# A nanobody against a KTSC domain protein from Acetobacter orientalis

A glutamate projects from a helix in the middle of this site, with a leucine, a methionine and a second glutamate along the same helical stretch. Beside them runs a loop bearing an arginine and another methionine. The surface belongs to a KTSC domain-containing protein from Acetobacter orientalis, and the binder facing it is a 115-residue nanobody.

Target sequence: MLFNTIVTRPLMISGSSVISSAEYDASILELTITFRRGQTYTYSGVSLKVAEGLEMATSPGAYYDARIRGHYTRS

Starting nanobody: QVQLQESGGGLVQAGGSLRLSCAVSGISVSLLSVYWYRQAPGKQRELVAIINSFGNIKYADSAKGRFTISRDNTKNTVYLQMDNLKPEDTAVYYCNALRGTDSYWGQGTQVTVSS

Folding the sequences together gives this model.
């Protein structure tokens, strides 16, 4: 098999005082967010559109509060 | 059947330029989020640039100011223009395309930058 193994990728998030980093796995629709306070949570059922919205947002923290927080199963 | 084919790699002297192409067949490129990755021997694959289906663009810090991603819907192709190349840019460059949960990869194109 010449195809490379699919892995989670870091989102290119900039300028957030709330979010330190995020990773997304499109194959299983999982978004993992690490907050600057140190907490890491994984959100299930997050579409590519929503994950890319977080990545492209002018304010990733505001986007998270509006579109992700409380909208998905968290672990 | 969706297929991605990279081209445009080669050997170039430091300071030079190359344009990579990711030709898409089997689906309109306008439906895809397309990513350029690169991988040097013994290193982890790294994301270089993104153009999503809405045309939004992001670059890794290593690429900013030197690389430009673009899309030509009439040729169903995504490009990576690479300027002011450095030896540390030497890698195999891969394009990856996503639609929902579906992921497609090209076979890669070698870029070698000599000092």
């Amino acid at each position: 098999m010449l195809f490379n193994t699919i892995v989670t990728r870091p989102l290119m998030i900039s300028g957030s005082s709330v979010i330190s980093s995020a990773e997304y796995d499109a194959s299983i629709l999982e978004l993992t967010i690490t907050f600057r306070r140190g907490q890491t949570y994984t959100y299930s059922g997050v579409s590519l559109k929503v994950a890319e919205g977080l990545e492209m947002a002018t304010s990733p923290g505001a986007y998270y509060d509006a579109r992700i927080r409380g909208h998905y199963t968290r672990s | 059947q969706v297929q991605l084919q990279e081209s445009g790699g080669g050997l170039v002297q430091a300071g030079g330029s190359l344009r990579l192409s990711c030709a898409v067949s089997g689906i309109s490129v306008s439906l895809l989020s397309v990513y350029w990755y690169r991988q040097a021997p013994g290193k982890q694959r790294e994301l270089v640039a993104i153009i999503n289906s809405f045309g939004n663009i992001k670059y890794a810090d290593s690429a900013k100011g030197r690389f430009t991603i673009s899309r030509d819907n009439t040729k169903n192709t995504v490009y990576l223009q690479m300027d002011n190349l450095k030896p540390e840019d030497t890698a195999v460059y891969y394009c990856n395309a996503l639609r929902g949960t579906d992921s497609y990869w090209g076979q890669g194109t070698q870029v070698t930058v000599s000092s």

Numbering is sequential along each chain and follows no antibody scheme. All the structures and binding effects here are computed, and only experiments could confirm them.

At the outset, the binder's Ser33 and Tyr35 in CDR1 hydrogen bond to that central glutamate, the target's Glu52. CDR2 lies over the target's Met12 and Met56, CDR3 reaches its Leu48 and Leu29, and the framework touches its Phe3 and Met12. Each design is made from the best design so far and compared with it.

## CDR2 along the target helix

Assuming the binder acquires N52T, the complex is predicted to be more stable. The original CDR2 asparagine only grazes the target's Glu52 and Met56, whereas threonine settles against Glu52, and the binder's Ile50 now reaches Met56 as well. A compact, branched side chain probably fits this spot more snugly. The mutation is carried forward.

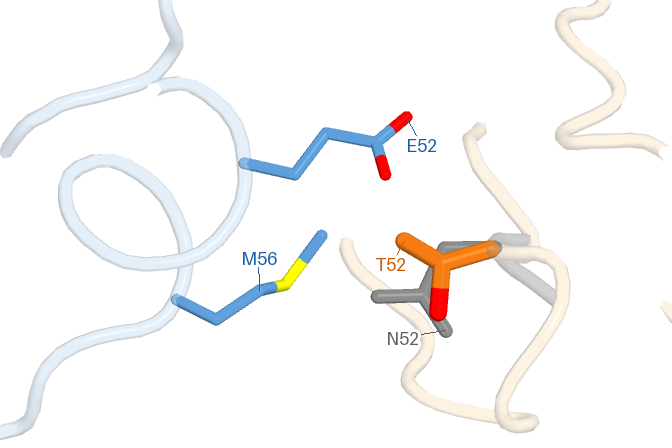
N52T beside the target's Glu52 and Met56, with the old side chain in gray, the new one in orange and target residues in blue. Dashes in these pictures mark polar contacts in a single prediction; the discussion ignores those that don't recur across predictions.

Where T52L is made at the same position, the computed affinity falls sharply. Leucine keeps the contact with the target's Glu52 and adds one with Met56, so the contacts alone do not explain the loss. I suspect it is too bulky and too nonpolar to sit comfortably beside a carboxylate. Threonine stays.

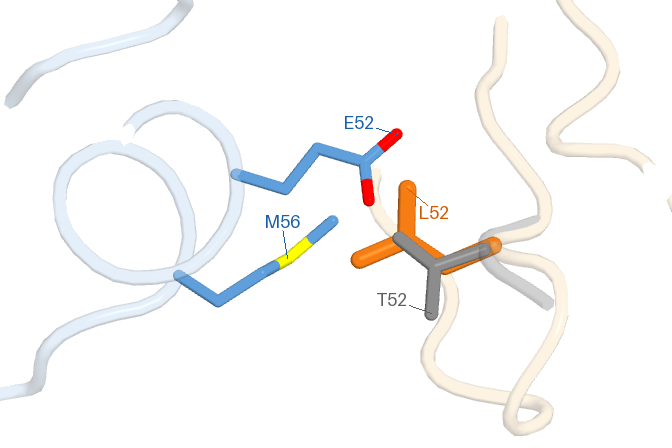
T52L with the target's Glu52 and Met56.

The F54E variant is predicted to gain affinity. Phenylalanine at this CDR2 position rests against the target's Lys49, and glutamate turns that contact into a salt bridge. Offering the lysine an opposite charge is the likely benefit, and Glu54 joins the best design so far.

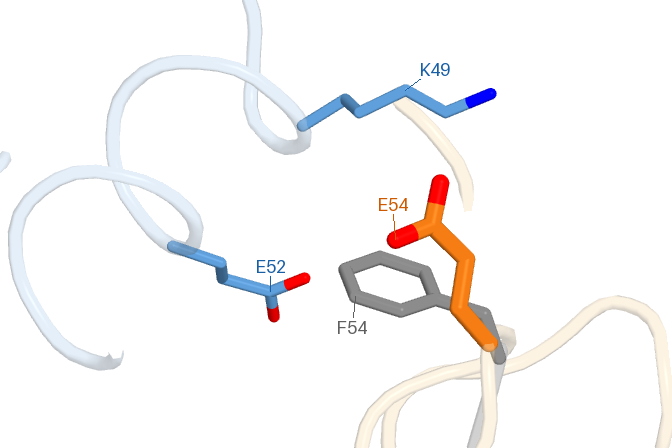
F54E with the target's Lys49 and Glu52.

With K58L, the complex is expected to be less stable. The binder's Lys58, also in CDR2, lies against the target's Met12 and Met56 while hydrogen bonding to the backbone of Met12 and Glu55. Leucine touches all of these residues but has no donor in its side chain. The lysine's amino group seems to matter beyond its hydrocarbon stem, and it is retained.

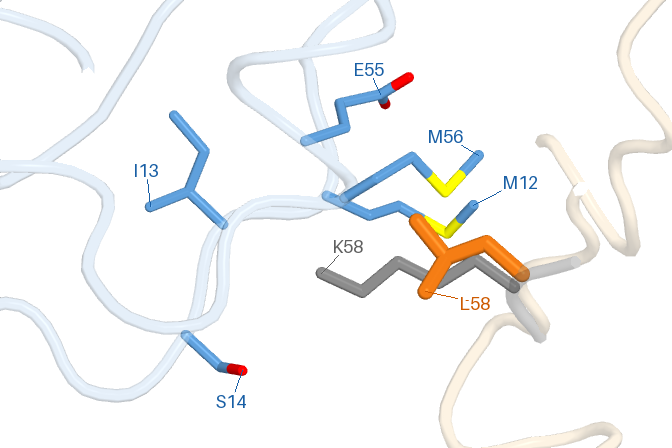
K58L among the target's Met12, Ile13, Ser14, Glu55 and Met56.

## CDR1 and its neighbors around the target's Arg9 and Glu52

Where Y35F is made, the modelled affinity slips. The phenylalanine ring still lies against the target's Arg9, but the tyrosine's hydrogen bond to Glu52 is gone. Since the side chains differ only by a hydroxyl, that bond appears to be useful in this setting. Tyrosine is kept.

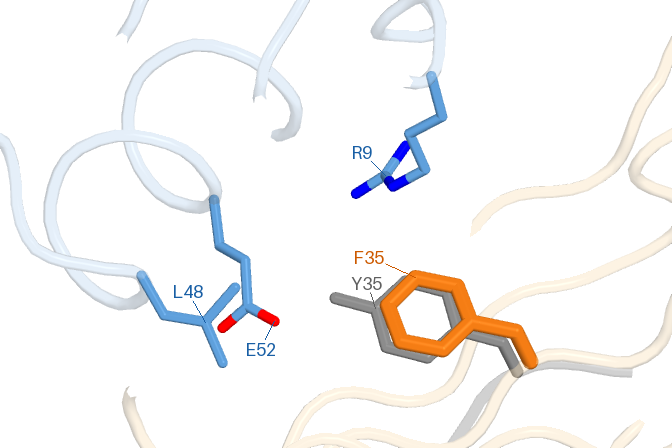
Y35F with the target's Arg9, Leu48 and Glu52.

A variant combining S33K, N56M and L98F is predicted to lose a great deal of affinity. Beforehand, the binder's Ser33 hydrogen bonds to the target's Glu52, its Asn56 rests on Met56, and its Leu98 meets Leu48. The variant cannot be placed reliably on the target, so there are no new contacts to read. All three side chains grow, which could crowd the interface, but I cannot single one out. None is kept.

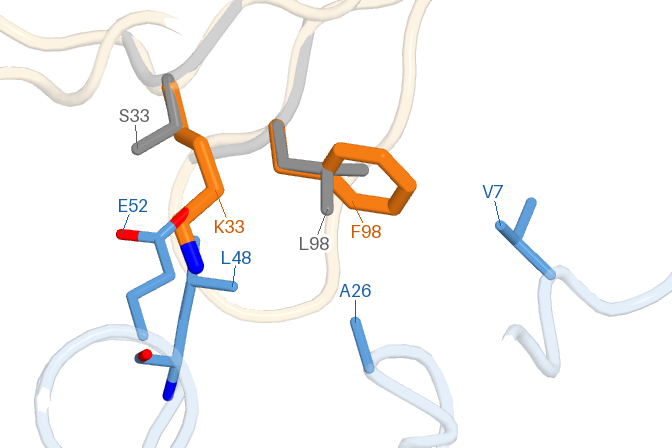
S33K and L98F, laid onto the earlier design's pose, near the target's Val7, Ala26, Leu48 and Glu52.

Assuming the binder takes S33A, E54T and L98Y together, the predicted complex is much less stable, and again no trustworthy binding arrangement emerges. Alanine lacks the hydroxyl that bonds to the target's Glu52, threonine lacks the charge that pairs with Lys49, and tyrosine brings a large ring to the Leu48 contact. Any of these could contribute, and the set is dropped.

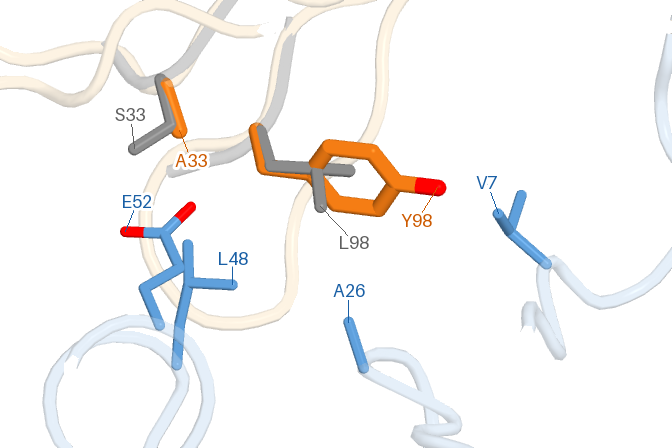
L98Y and S33A, laid onto the earlier design's pose, near the target's Val7, Ala26, Leu48 and Glu52.

Where Y35R is made, the computed affinity drops steeply. The arginine forms salt bridges with the target's Glu52 and Glu55, and the binder's Lys58 picks up a hydrogen bond to Ser14. But the ring that lay against the target's Arg9 has been replaced by a positive charge close to that same arginine. Repulsion and lost ring contact probably outweigh the new pairings, so Tyr35 remains.

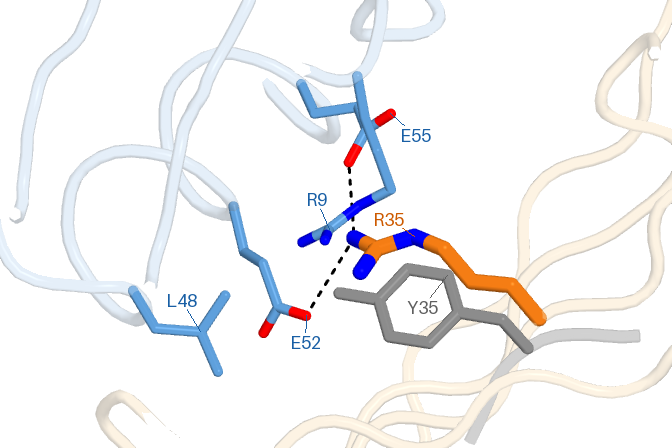
Y35R with the target's Arg9, Leu48, Glu52 and Glu55.

## CDR3 beside the target's Leu29 and Leu48

The T101I variant is expected to keep about the affinity of the best design so far. Threonine and isoleucine both lean on the target's Leu29, a strand residue. The extra hydrocarbon finds no new partner, and the threonine hydroxyl seems dispensable. With no clear gain, the mutation is not adopted.

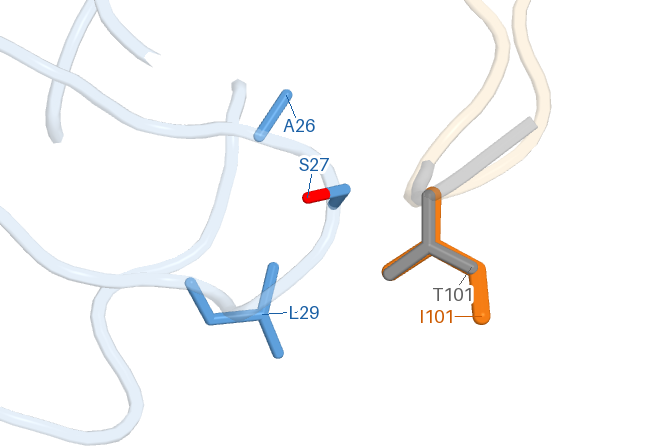
T101I near the target's Ala26, Ser27 and Leu29.

If the binder acquires L98F alone, the modelled complex is less stable. Phenylalanine maintains the leucine's contact with the target's Leu48 and extends to Ala26, so no lost contact accounts for this. A flat, rigid ring may simply fit here less well than a branched aliphatic chain. Leu98 stays.

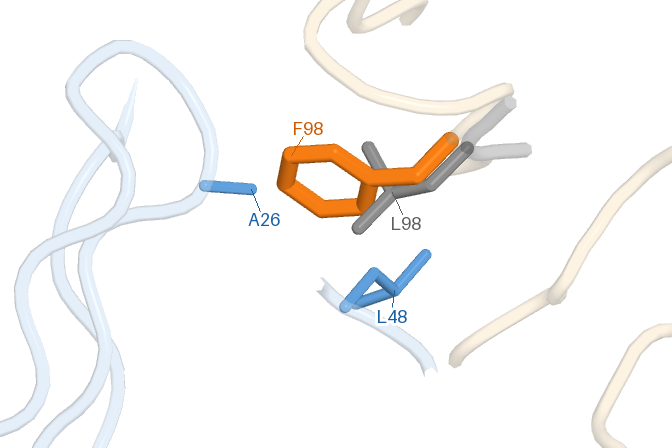
L98F with the target's Ala26 and Leu48.

## The CDRs and the adjoining framework

Where S28T, I50K and I57T are made together, the predicted affinity climbs. Binder position 28 in CDR1 makes no lasting contact with either side chain, and position 57 in CDR2 only brushes the target's Met56 before and after. The visible change is at binder position 50. Isoleucine sat against the target's Met12 and Met56, while lysine keeps Met12, lies along Glu52 and forms salt bridges with Glu52 and Glu55.

The surroundings shift too. The binder's Tyr37 gains a hydrogen bond to the target's Arg9, Leu47 meets Pro10, and Lys58 comes to rest against Glu55, while Tyr35 gives up its hydrogen bond to Glu52. The lysine is an attractive explanation, but this design cannot separate the three mutations. All are carried forward.

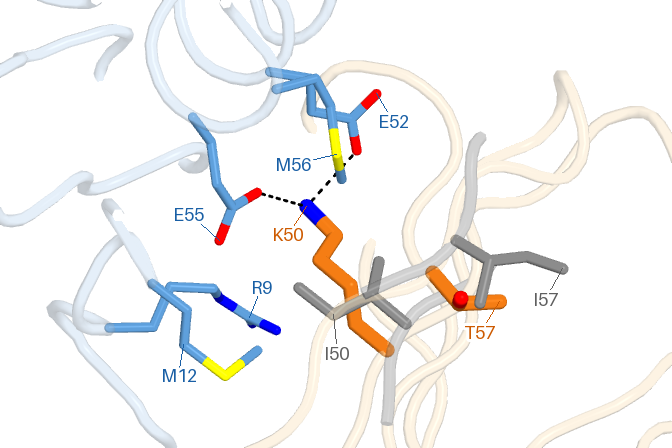
I50K and I57T with the target's Arg9, Met12, Glu52, Glu55 and Met56.

The G100V variant is predicted to lose affinity. This CDR3 glycine skims the target's Ala26 and Leu48, and valine only skims Ala26. Elsewhere, the binder's Leu47 loses touch with the target's Pro10. Such faint local contacts explain little, though the loop may rely on glycine's backbone freedom. Glycine is retained.

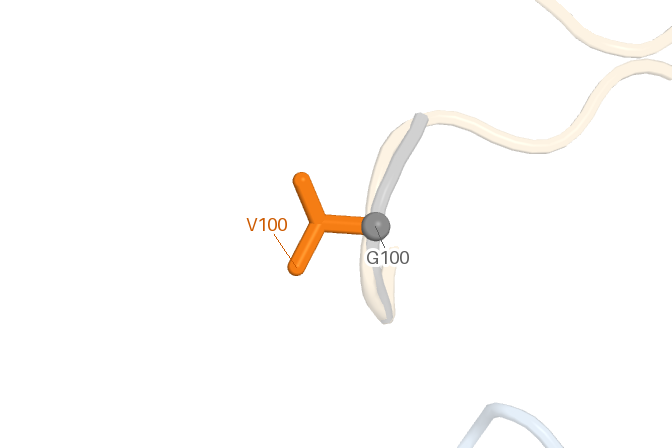
G100V, with no target residue close enough to be drawn.

Assuming the binder acquires Y35P, the complex is computed to be far less stable. Tyrosine lay against the target's Arg9, whereas proline holds no persistent contact. The framework suffers as well: the binder's Tyr37 loses the target's Ile6 and its hydrogen bond to Arg9, and Leu47 loses Pro10. Proline removes the aromatic ring and the backbone NH, and may distort this whole stretch. It is not kept.

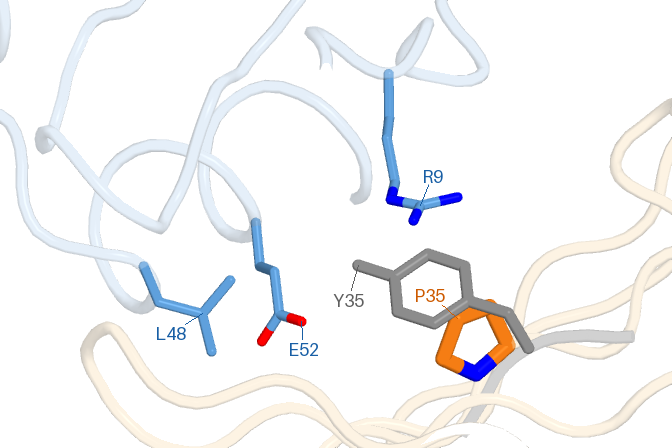
Y35P with the target's Arg9, Leu48 and Glu52.

Where Y35M, N96G and L98Q are combined, the expected affinity plunges, and the model finds no convincing placement for the binder. All three original residues engage the target's Arg9: Tyr35 lies against it, Asn96 in CDR3 hydrogen bonds to it, and Leu98 touches it along with Ala26 and Leu48. Disturbing so much of the arginine's surroundings is a plausible cause, although the individual shares are unknown. These mutations are discarded.

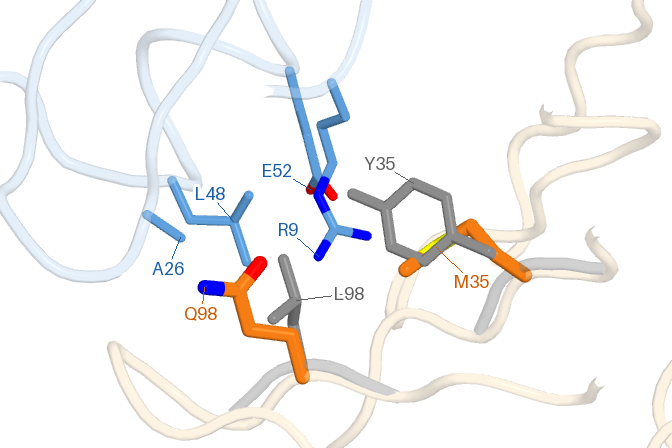
L98Q and Y35M, laid onto the earlier design's pose, near the target's Arg9, Ala26, Leu48 and Glu52.

## The binder's face opposite the target's Glu52 and Glu55

The K58L variant, now made in the Lys50 background, is predicted to lose affinity heavily. Here the binder's Lys58 hydrogen bonds to the target's Ser14 as well as to the backbone of Met12 and Glu55. Leucine preserves the contacts with Met12, Glu55 and Met56 but none of those bonds, and the binder's Leu47 parts from Pro10. The larger penalty this time fits a lysine that has more polar work to do. Lys58 stays.

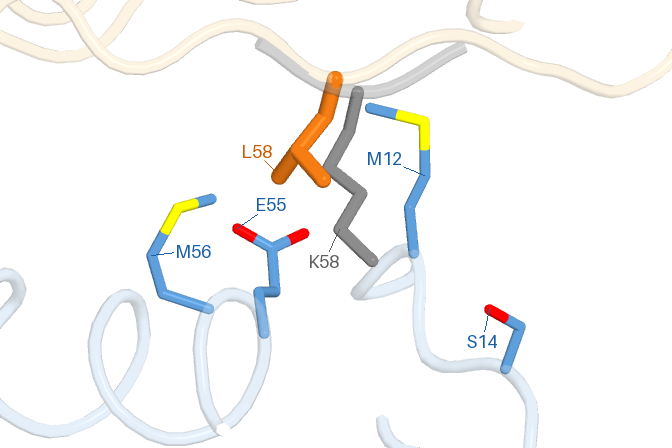
K58L with the target's Met12, Ser14, Glu55 and Met56.

With S33R, the modelled complex is much less stable. Serine hydrogen bonds to the target's Glu52, and arginine could in principle pair with that carboxylate, yet the variant has no dependable position on the target. There may be no room for so long a side chain, and the binder's Lys50 already supplies a countercharge. The mutation is set aside.

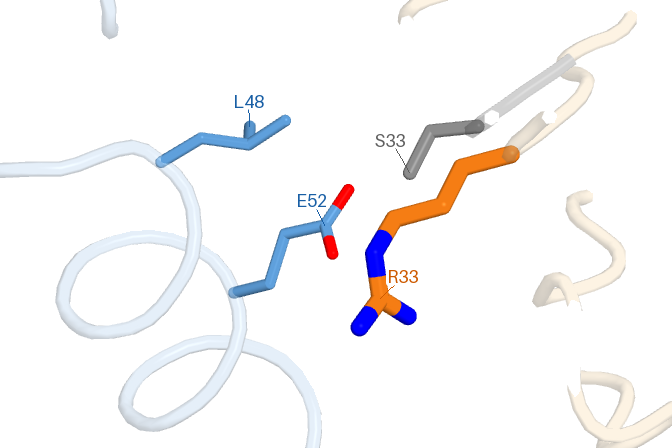
S33R near the target's Leu48 and Glu52.

Where S33E is made, the predicted affinity also falls a long way, again without a well-defined complex. A hydroxyl that bonds to the target's Glu52 is exchanged for a larger group that should repel it. Since both charges fare badly, the position probably calls for something small and neutral. Ser33 is retained.

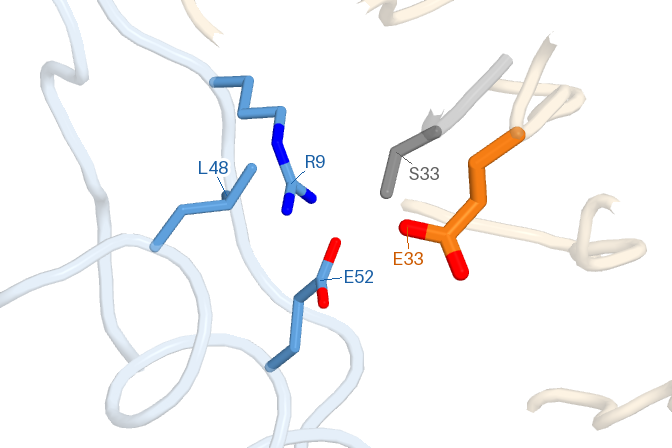
S33E near the target's Arg9, Leu48 and Glu52.

The K50V variant is expected to lose much of its affinity. Valine still touches the target's Met12, but the salt bridges to Glu52 and Glu55 disappear. The binder's Tyr35 now hydrogen bonds to Glu52 and Arg9, while Tyr37 loses its bond to Arg9, Leu47 loses Pro10, and Lys58 no longer lies against Glu55. This largely undoes the rearrangement seen when the lysine arrived, which supports a major role for Lys50 in that gain, although valine is not the original isoleucine. Lysine stays.

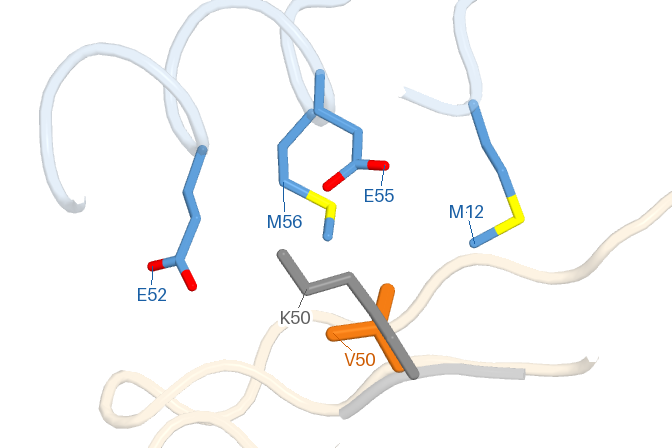
K50V with the target's Met12, Glu52, Glu55 and Met56.

Assuming the binder acquires Y35W, the complex is predicted to be about as stable as before. Tryptophan lies against the target's Arg9 just as tyrosine does. With Lys50 present, the tyrosine hydroxyl no longer bonds to Glu52, so an aromatic face for the arginine may be the main requirement. The mutation offers no advantage and is not adopted.

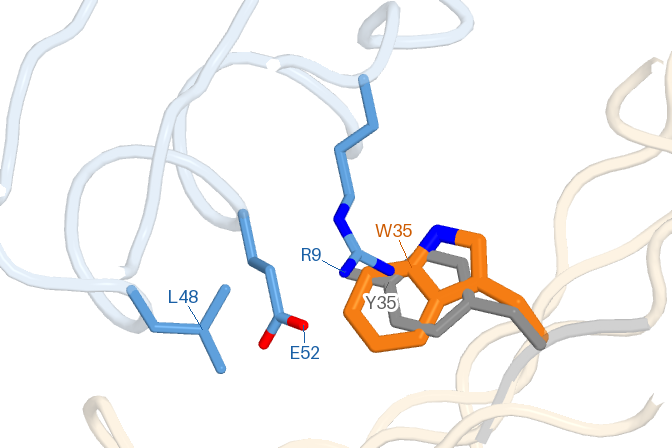
Y35W with the target's Arg9, Leu48 and Glu52.

## The assembled interface

The best design overall carries S28T, I50K, N52T, F54E and I57T. It is predicted to bind far better than the starting nanobody, and its interface is modelled with confidence.

Final nanobody: QVQLQESGGGLVQAGGSLRLSCAVSGITVSLLSVYWYRQAPGKQRELVAKITSEGNTKYADSAKGRFTISRDNTKNTVYLQMDNLKPEDTAVYYCNALRGTDSYWGQGTQVTVSS

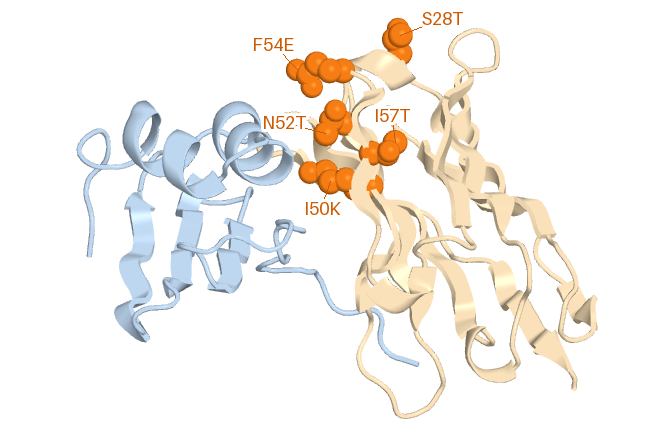
The whole final complex, with the target in pale blue, the binder in pale orange and the side chains that differ from the start as orange spheres.

## What this target wants from a binder

The predictions favor a binder organized around the target's Glu52 and Glu55. Binder position 50 does best with a lysine that pairs with both, supported by a small hydrogen-bonding serine at 33 and a compact threonine at 52. A lysine at 58 lies across the target's Met12 and Met56 and bonds to Ser14 and the nearby backbone. Glutamate is preferred to phenylalanine at binder position 54, with a caveat: in the final model it sits near the like-charged Glu52 of the target, and its earlier salt bridge to Lys49 is not seen.

Around the target's Arg9, the predictions favor tyrosine or tryptophan at binder position 35 and leucine at 98, with Tyr37 and Asn96 supplying hydrogen bonds. The binder's framework completes the surface, with Leu47 against the target's Pro10 and Met12, and Arg45, Tyr94 and Trp105 around its Phe3. Binder position 101 accepts threonine or isoleucine, while 100 is better left as glycine.

In the binder, the computed results argue against large charged residues at 33, arginine or proline at 35, leucine at 52, phenylalanine at 98, and aliphatic replacements for the lysines at 50 and 58. Placement of charge appears decisive, since salt bridges to the same target glutamates accompany a predicted gain from position 50 and a large predicted loss from position 35, next to the target's Arg9.